Mutating a nanobody against a bacterial acyl carrier protein

The starting design was a nanobody of 123 residues that laid its CDR3 loop across the helices of a bacterial acyl carrier protein and gathered several side chains around a phenylalanine in a neighboring target loop. All structures and binding changes described here were computed, and none was measured in the laboratory.

Target: MNSMHAEIRSFVVTNFLFGDTSRAPGDADSLLATGVVDSTGVLELVEFLEGDLGVPVADHETVPANLDSIDNIARFVDKKRAGVSA

Starting nanobody: QVKLEESGGGSVQAGGSLRLSCAASGHTSSIIIMGWFRQVPGKEREGVARIRISNGITWYADSVRDRFTISQDNAKNTVYLQMNSLKLEDTAIYYCTLVARIPGRKATGEVVWGQGTQVTVSS

The two are predicted to dock like this:
Amino acid sequence: MNSMHAEIRSFVVTNFLFGDTSRAPGDADSLLATGVVDSTGVLELVEFLEGDLGVPVADHETVPANLDSIDNIARFVDKKRAGVSA
Amino acid sequence: QVKLEESGGGSVQAGGSLRLSCAASGHTSSIIIMGWFRQVPGKEREGVARIRISNGITWYADSVRDRFTISQDNAKNTVYLQMNSLKLEDTAIYYCTLVARIPGRKATGEVVWGQGTQVTVSS
């Protein structure tokens, strides 16, 4: 597991699950369908990406293919840092 | 730093009610979420309820939904857990828990745990 997955997982568990590791999603699990990310949680995820990871997120990029799992988020970050539009 | 002070635990008969309180002090502007976990000895602790301080959005474990209500009093930096229709299985140590933003980070937090308070439900 690379450090990017670990950082995203830690943020998700701490900030959305209140530190409850027993409810931690698998890296491919849907954050919305499992209820880990609530109705306002996408905005906090974008704040994390932009403010803490330095990854700009355009409005059109706030889609499940980019944001709905730890795997998707990690892949999105990797693409953005390599200069590839997601 | 943020500090927690818990109160309100005790014993009650099944079907009764208790109200837990958790007061925060110190750097309270860094608090993102407050809430409770509970632990039965010999079992994993579980999240019970939480509230996001900025907008009041709540979450509840399925086992307590519709029986427990979490609420906040922002003027006192305090959250409350109203526990109604208590069952034998609600017996546990209840820990007030919060997430506070790490200094220098925009969104990332760290978890702070209270000392825990016993809730005992008897028939």
């Amino acid at each position: 597991m690379n450090s990017m997955h670990a950082e995203i997982r830690s943020f998700v568990v701490t900030n959305f699950l209140f530190g409850d590791t027993s409810r931690a999603p698998g890296d491919a699990d849907s954050l919305l369908a499992t209820g880990v990310v609530d109705s306002t949680g996408v905005l906090e995820l974008v704040e994390f990406l932009e403010g803490d990871l330095g990854v700009p997120v355009a409005d059109h990029e706030t889609v499940p293919a980019n944001l709905d799992s730890i795997d998707n988020i990690a892949r999105f970050v990797d693409k953005k840092r390599a200069g590839v539009s997601a | 730093q943020v500090k927690l002070e818990e109160s309100g635990g005790g014993s009650v008969q099944a079907g009764g009610s208790l109200r837990l309180s958790c007061a925060a002090s110190g750097h309270t502007s860094s608090i993102i979420i407050m809430g409770w976990f509970r632990q039965v000895p010999g079992k994993e602790r579980e999240g019970v309820a939480r509230i996001r301080i900025s907008n009041g959005i709540t979450w509840y474990a399925d086992s307590v939904r519709d029986r427990f209500t979490i609420s906040q009093d922002n003027a006192k930096n305090t959250v409350y857990l109203q526990m109604n229709s208590l069952k034998l299985e609600d017996t546990a140590i209840y820990y007030c828990t919060l997430v506070a933003r790490i200094p220098g980070r925009k969104a990332t937090g760290e978890v702070v745990w209270g000392q825990g308070t016993q809730v005992t439900v008897s028939s």

Residues are numbered sequentially along each chain, without an antibody numbering scheme. The binder's Ile33, Phe37, Arg50, Thr97 and Val99 surrounded the target's Phe18. In CDR2, Arg52 formed a salt bridge with the target's Glu44, while CDR3 residues 105 to 109 made a series of hydrogen bonds and charged contacts, chiefly with the target's Asn15 and Asp52. Each step mutated the parent sequence, meaning the best design up to that point.

The first step combined p.Met34Phe, p.Arg50Ile and p.Ile57Thr. Against the target, this variant was predicted to perform worse than the parent sequence. In CDR2, Ile50 still lay against the target's Phe18 but could not replace arginine's hydrogen bond to the Phe16 backbone. Thr57 exchanged packing on the target's Thr40 for a hydrogen bond to Asp38, and position 34 remained peripheral. No one mutation could be blamed.

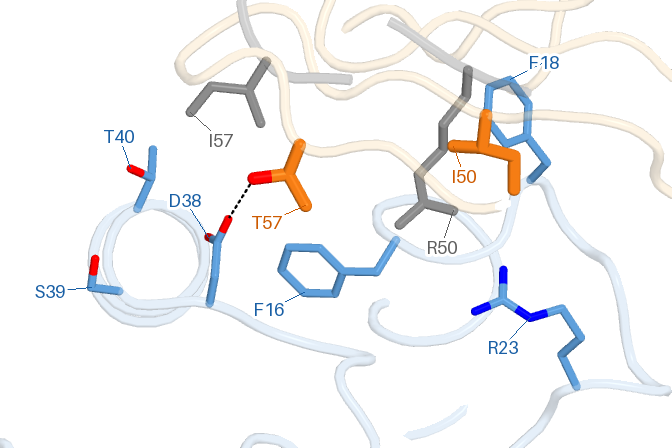
The p.Arg50Ile and p.Ile57Thr mutations near target Phe16, Phe18, Asp38 and Thr40, with old side chains gray, new ones orange and target residues blue. The close-ups each come from a single predicted structure, whose polar contacts are dashed; the text counts only contacts that most of the models share.

In the presence of p.Thr97Val, predicted binding appeared essentially unaffected. Valine is close to threonine in shape and met the target's Phe18 as before, suggesting that this CDR3 position did not need a hydroxyl. The binder's Arg105 lost its salt bridge to the target's Glu7, at no evident cost. The parent sequence was kept.

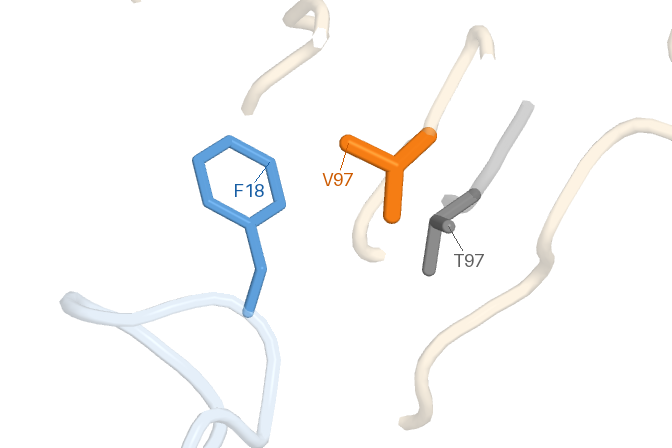
The p.Thr97Val mutation beside target Phe18.

Next came p.Ile33Val, p.Arg105Lys and p.Ala107Arg together. This binder was predicted to bind far more weakly than the parent sequence, and no reliable pose emerged. Ala107 had nestled among the target's Phe11, Glu47 and Phe48, where arginine may have been too large, although the shortened side chains at 33 and 105 could also have contributed.

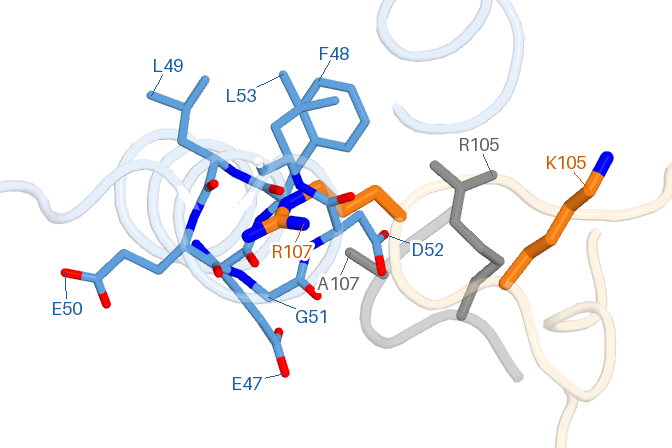
The p.Ala107Arg and p.Arg105Lys mutations, overlaid on the earlier pose near target Glu47, Phe48 and Asp52.

Due to p.Thr97Phe, the modelled interaction was undermined. The new ring reached the target's Phe18, but the binder's Ala107 lost contact with the target's Phe11, and Gly109 lost its backbone hydrogen bond to the target's Asn15. Since valine had been tolerated here, the extra bulk probably disturbed the seating of CDR3.

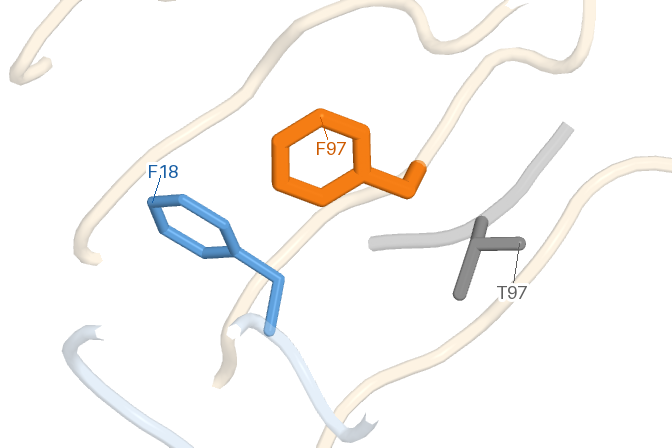
The p.Thr97Phe mutation beside target Phe18.

The p.Lys106Pro variant was expected to perform worse against the target than the parent sequence, and its placement was uncertain. Lys106 had rested on the target's Glu47 and Gly51, with a backbone hydrogen bond to Asp52. Proline removes the long, charged side chain and the backbone NH, and either loss might have loosened this part of CDR3.

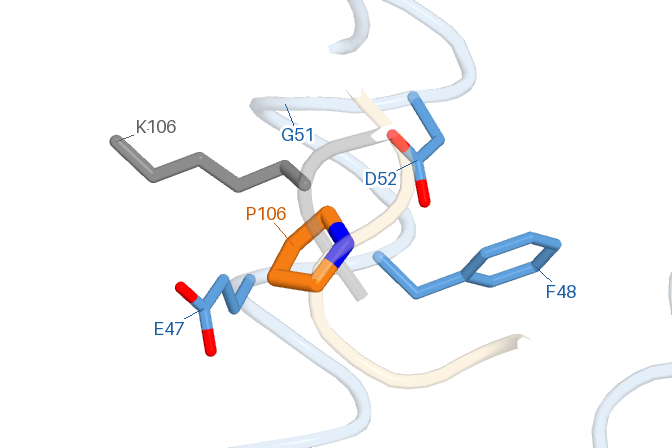
The p.Lys106Pro mutation, overlaid on the earlier pose near target Glu47, Gly51 and Asp52.

With p.Gly35Leu in CDR1, computed binding appeared diminished. Leucine packed against the target's Phe18, which glycine had only grazed, but the binder's Thr97 lost its own contact with that ring. The added side chain seemed to compete for space that was already well used.

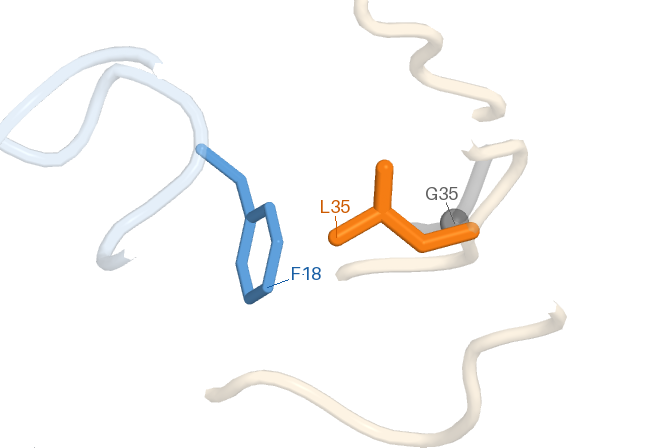
The p.Gly35Leu mutation beside target Phe18.

The following step introduced p.Ala107Pro. This binder was predicted to bind much more weakly than the parent sequence and could not be placed with confidence. The backbone of Ala107 had hydrogen-bonded to the target's Asn15 and Asp52. Proline cannot donate such a bond and restricts the backbone's shape, which probably spoiled a close fit.

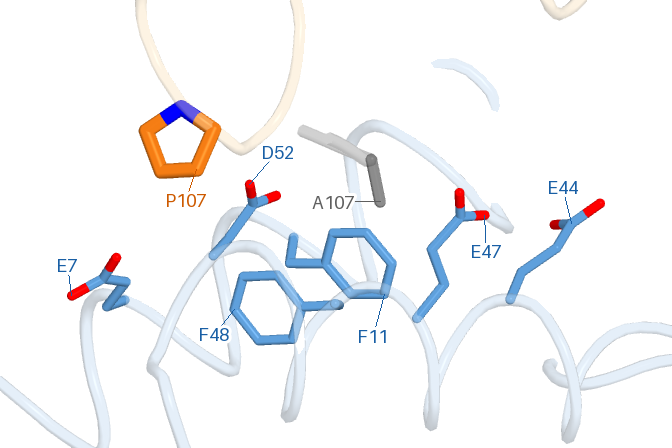
The p.Ala107Pro mutation, overlaid on the earlier pose near target Phe11, Glu47, Phe48 and Asp52.

Under p.Asn55Tyr, p.Leu98Gln and p.Gly109Lys, the predicted interaction was severely undermined, leaving no dependable pose. Asn55 and Leu98 had hardly met the target, whereas the backbone of Gly109 had bonded to the target's Asn15. That bond may have relied on glycine's flexibility, but the three changes were not separated.

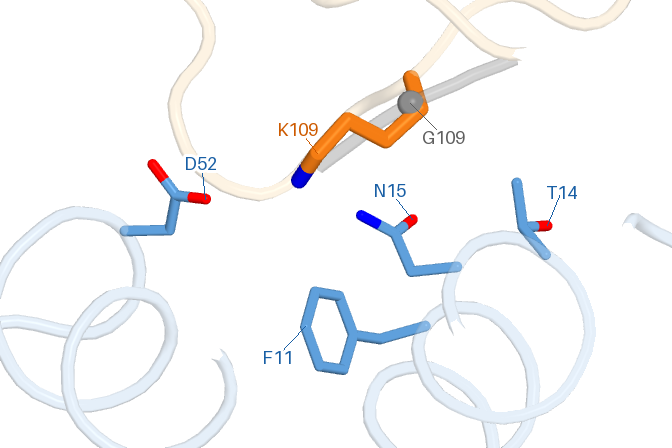
The p.Gly109Lys mutation, overlaid on the earlier pose near target Phe11, Thr14, Asn15 and Asp52.

Against the target, the p.Thr108Met variant was predicted to perform far better than the parent sequence. Threonine had bonded to the target's Asp52 through both backbone and side chain. Methionine kept the backbone bond and extended onto the target's Ser10, Phe11, Thr14 and Phe48, while the binder's Ala107 gave up its contact with Phe11. Covering this partly aromatic patch with a flexible, nonpolar side chain apparently outweighed the lost hydrogen bond. The variant became the parent sequence.

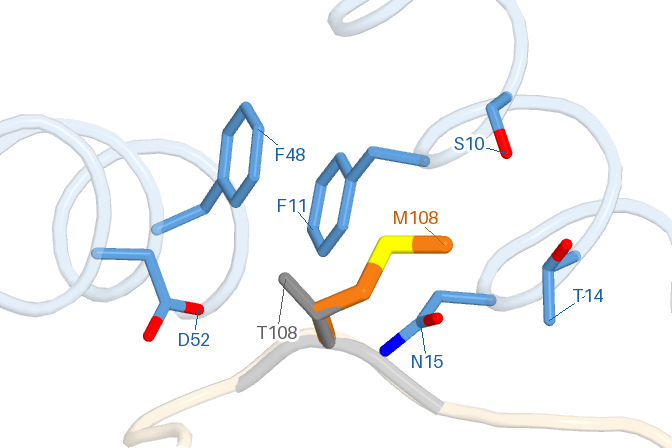
The p.Thr108Met mutation among target Ser10, Phe11, Thr14, Phe48 and Asp52.

In the presence of p.Asn55Ile, p.Val99Tyr and p.Gly109Glu, predicted binding appeared greatly diminished, and the complex had no trustworthy pose. Tyrosine may have crowded the target's Phe18, where Val99 had sat. Gly109 had now been replaced with both charges in poorly performing variants, hinting that any side chain there was unwelcome, though neither change was made alone.

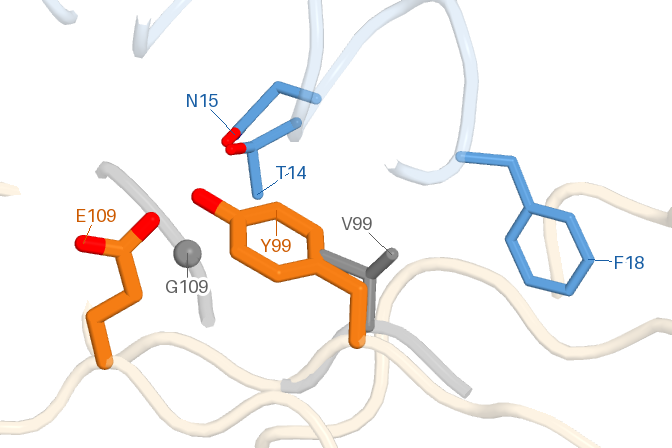
The p.Val99Tyr and p.Gly109Glu mutations, overlaid on the earlier pose near target Thr14, Asn15 and Phe18.

Another step brought together p.Arg50Gly, p.Thr97Leu and p.Leu98Phe. This binder was expected to bind more weakly than the parent sequence. Glycine gave up arginine's packing on the target's Leu17 and Phe18, but also removed a positive charge near the target's Arg23. Leu97 still touched Phe18, and Phe98 made no lasting contact. These mixed changes did not reveal the cause.

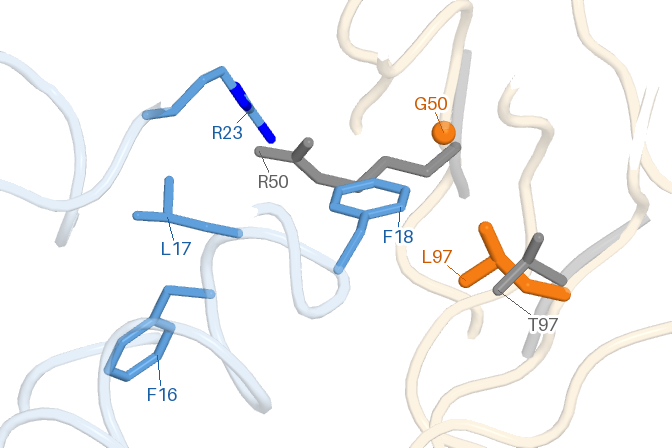
The p.Arg50Gly and p.Thr97Leu mutations near target Leu17, Phe18 and Arg23.

Due to p.Ile33Leu, p.Gly35Trp and p.Arg52Asp, the modelled interaction was heavily undermined, with no credible pose. Tryptophan added bulk beside the target's Phe18, where even leucine at position 35 had been unfavorable. Aspartate put a negative charge where Arg52 had paired with the target's Glu44. Either could explain the result, and a role for Leu33 was not excluded.

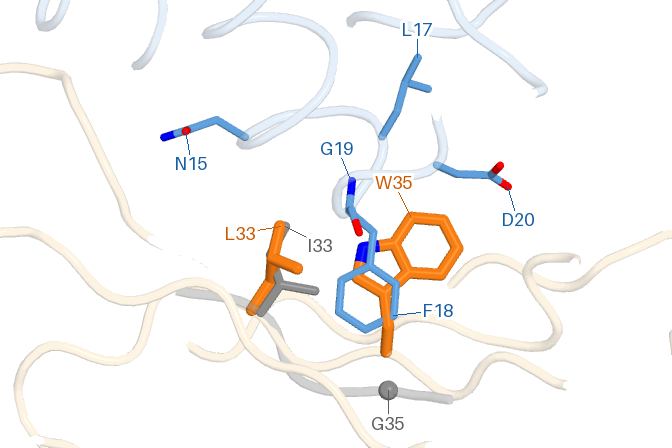
The p.Gly35Trp and p.Ile33Leu mutations, overlaid on the earlier pose near target Asn15, Phe18 and Asp20.

A variant carrying p.Ile33Arg, p.Met108Ser and p.Glu110Asp was predicted to perform on par with the parent sequence, which was retained. Where isoleucine had packed only on the target's Phe18, Arg33 also reached Phe16, the Asn15 backbone and Glu44. Ser108 regained a side-chain bond to the target's Asp52 but abandoned methionine's packing, and position 110 stayed marginal. A gain and a loss may have cancelled.

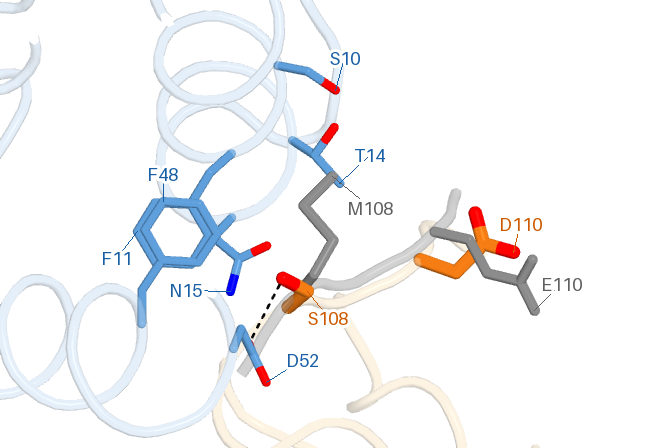
The p.Met108Ser and p.Glu110Asp mutations near target Phe11, Thr14, Phe48 and Asp52.

With p.Asn55Phe, computed binding appeared reduced. Asparagine had just brushed the target's Thr40, and phenylalanine found no stable partner. Nearby, the binder's Arg52 lost its hydrogen bond to the backbone of the target's Asn15. This edge of CDR2 seemed to offer a hydrophobic ring nothing to cover.

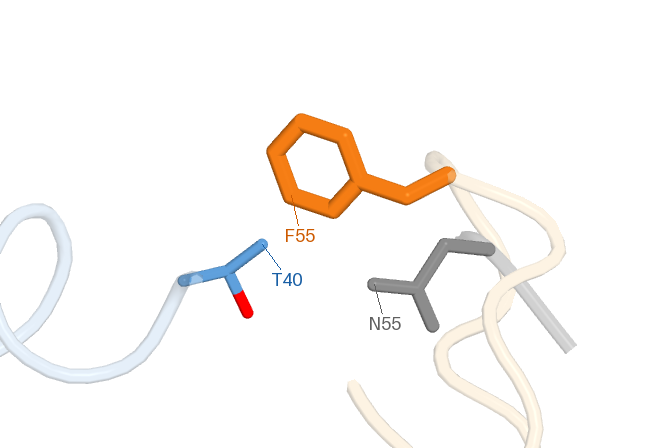
The p.Asn55Phe mutation near target Thr40.

The next combination was p.Ile33Lys, p.Ile57Gly and p.Met108Glu. This binder was predicted to bind far more weakly than the parent sequence. Lys33 reached the target's Asn15 and Glu44 much as arginine had, and Gly57 lost only light contacts. Glu108 still lay on the target's Phe11 and Phe48 but brought a negative charge close to Asp52, making repulsion a plausible, though unisolated, cause.

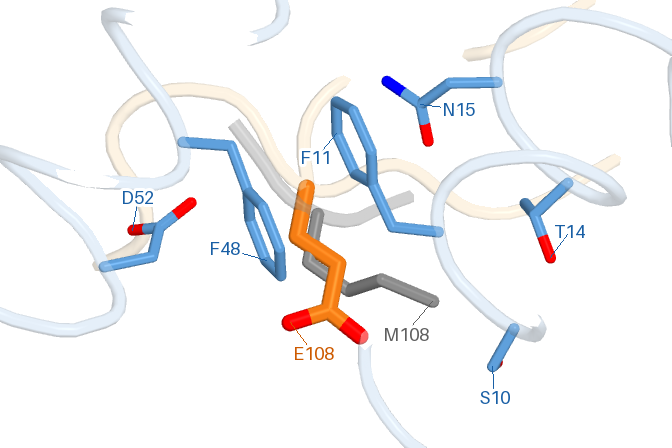
The p.Met108Glu mutation near target Phe11, Phe48 and Asp52.

Due to p.Ile33Arg alone, the predicted interaction was reinforced. Arginine preserved isoleucine's contact with the target's Phe18 and added packing on Phe16, a salt bridge to Glu44 and a hydrogen bond to the Asn15 backbone, a bond that the binder's Arg52 relinquished. Its long stem and charged tip evidently suited a spot where aromatic and acidic residues met. This supported the idea that losing Met108 had masked the benefit earlier. The variant became the parent sequence.

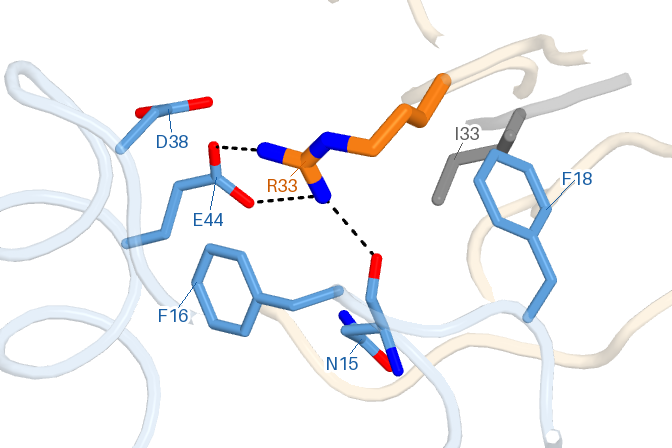
The p.Ile33Arg mutation among target Asn15, Phe16, Phe18 and Glu44.

Against the target, the variant with p.Arg52Gly, p.Val99Phe and p.Ala107Thr was expected to perform far worse than the parent sequence. Gly52 forfeited the salt bridge to the target's Glu44, while Phe99 added contact with Thr14. Thr107 bonded to the target's Asp52 through its side chain but lacked alanine's two backbone bonds, and the binder's Lys106 lost its backbone bond too. Both the missing charge and a displaced CDR3 may have mattered.

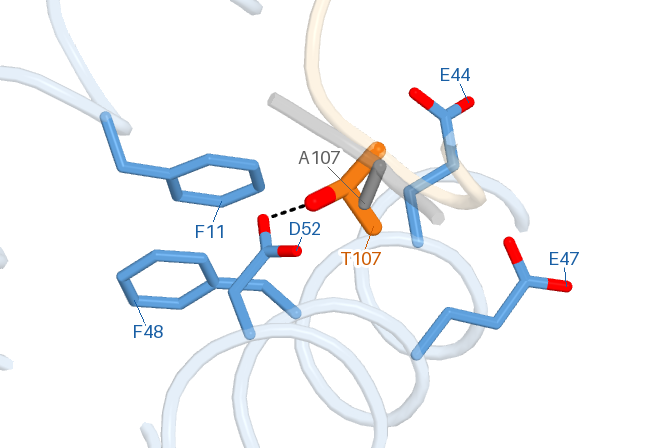
The p.Ala107Thr mutation near target Phe11, Glu47, Phe48 and Asp52.

In the presence of p.Arg50Gly, p.Asn55Asp and p.Lys106Arg, predicted binding appeared enhanced. Arg106 kept lysine's contacts with the target's Gly51 and Asp52 and added packing and a salt bridge with Glu47. Gly50 surrendered packing on the target's Phe18 and a hydrogen bond to the target's Gly35 backbone, and Asp55 stayed at the fringe. The new salt bridge was an appealing explanation, but the credit belonged to the set, and all three were kept.

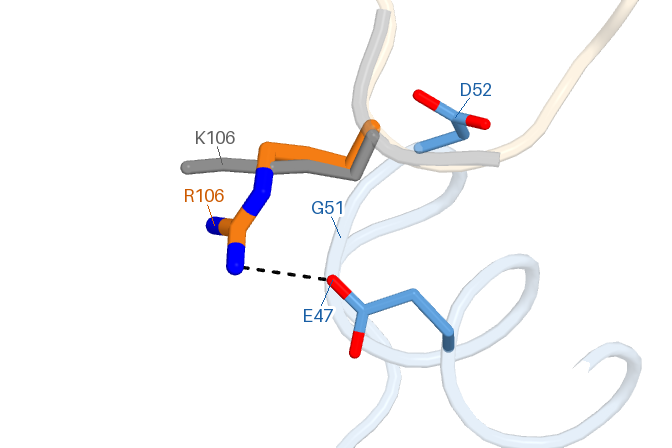
The p.Lys106Arg mutation beside target Glu47, Gly51 and Asp52.

This variant was the best design overall. It carried p.Ile33Arg, p.Arg50Gly, p.Asn55Asp, p.Lys106Arg and p.Thr108Met, had a confidently modelled interface, and was predicted to bind far better than the starting nanobody.

Final nanobody: QVKLEESGGGSVQAGGSLRLSCAASGHTSSIIRMGWFRQVPGKEREGVAGIRISDGITWYADSVRDRFTISQDNAKNTVYLQMNSLKLEDTAIYYCTLVARIPGRRAMGEVVWGQGTQVTVSS

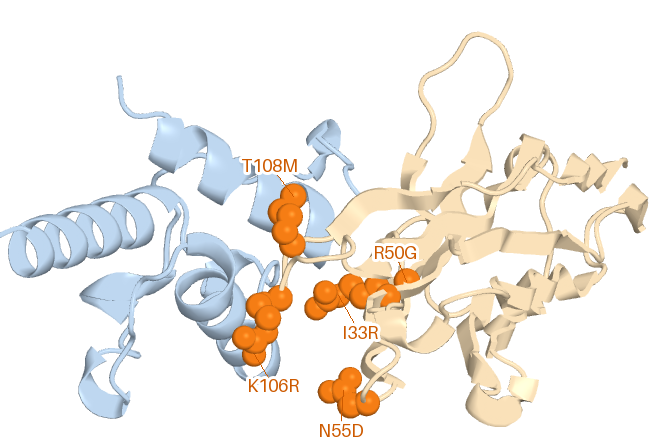
The whole final complex, with the target pale blue, the binder pale orange and side chains that differ from the start shown as orange spheres.

The predictions favored a binder that covered the target's two aromatic patches and met the acids beside them with positive charge. The patch around the target's Phe11 suited a flexible, nonpolar methionine at binder position 108. The patch at the target's Phe16 and Phe18 suited arginine at 33, with Phe37 and Val99 also enclosing Phe18. Binder arginines at 33 and 52 paired with the target's Glu44, and those at 105 and 106 with its Asp52 and Glu47, respectively. Backbone hydrogen bonds from binder residues 106 to 109 to the target's Asn15 and Asp52 held CDR3 in place, with small residues apparently preferred at 107 and 109.

The predictions disfavored proline at binder positions 106 and 107, added bulk at 35 and 97, and a hydrophobic ring at 55. Less certainly, because these mutations came only in combinations, they argued against aromatic residues at 99, removing the positive charge at 52, and placing an acid at 108 next to the target's Asp52.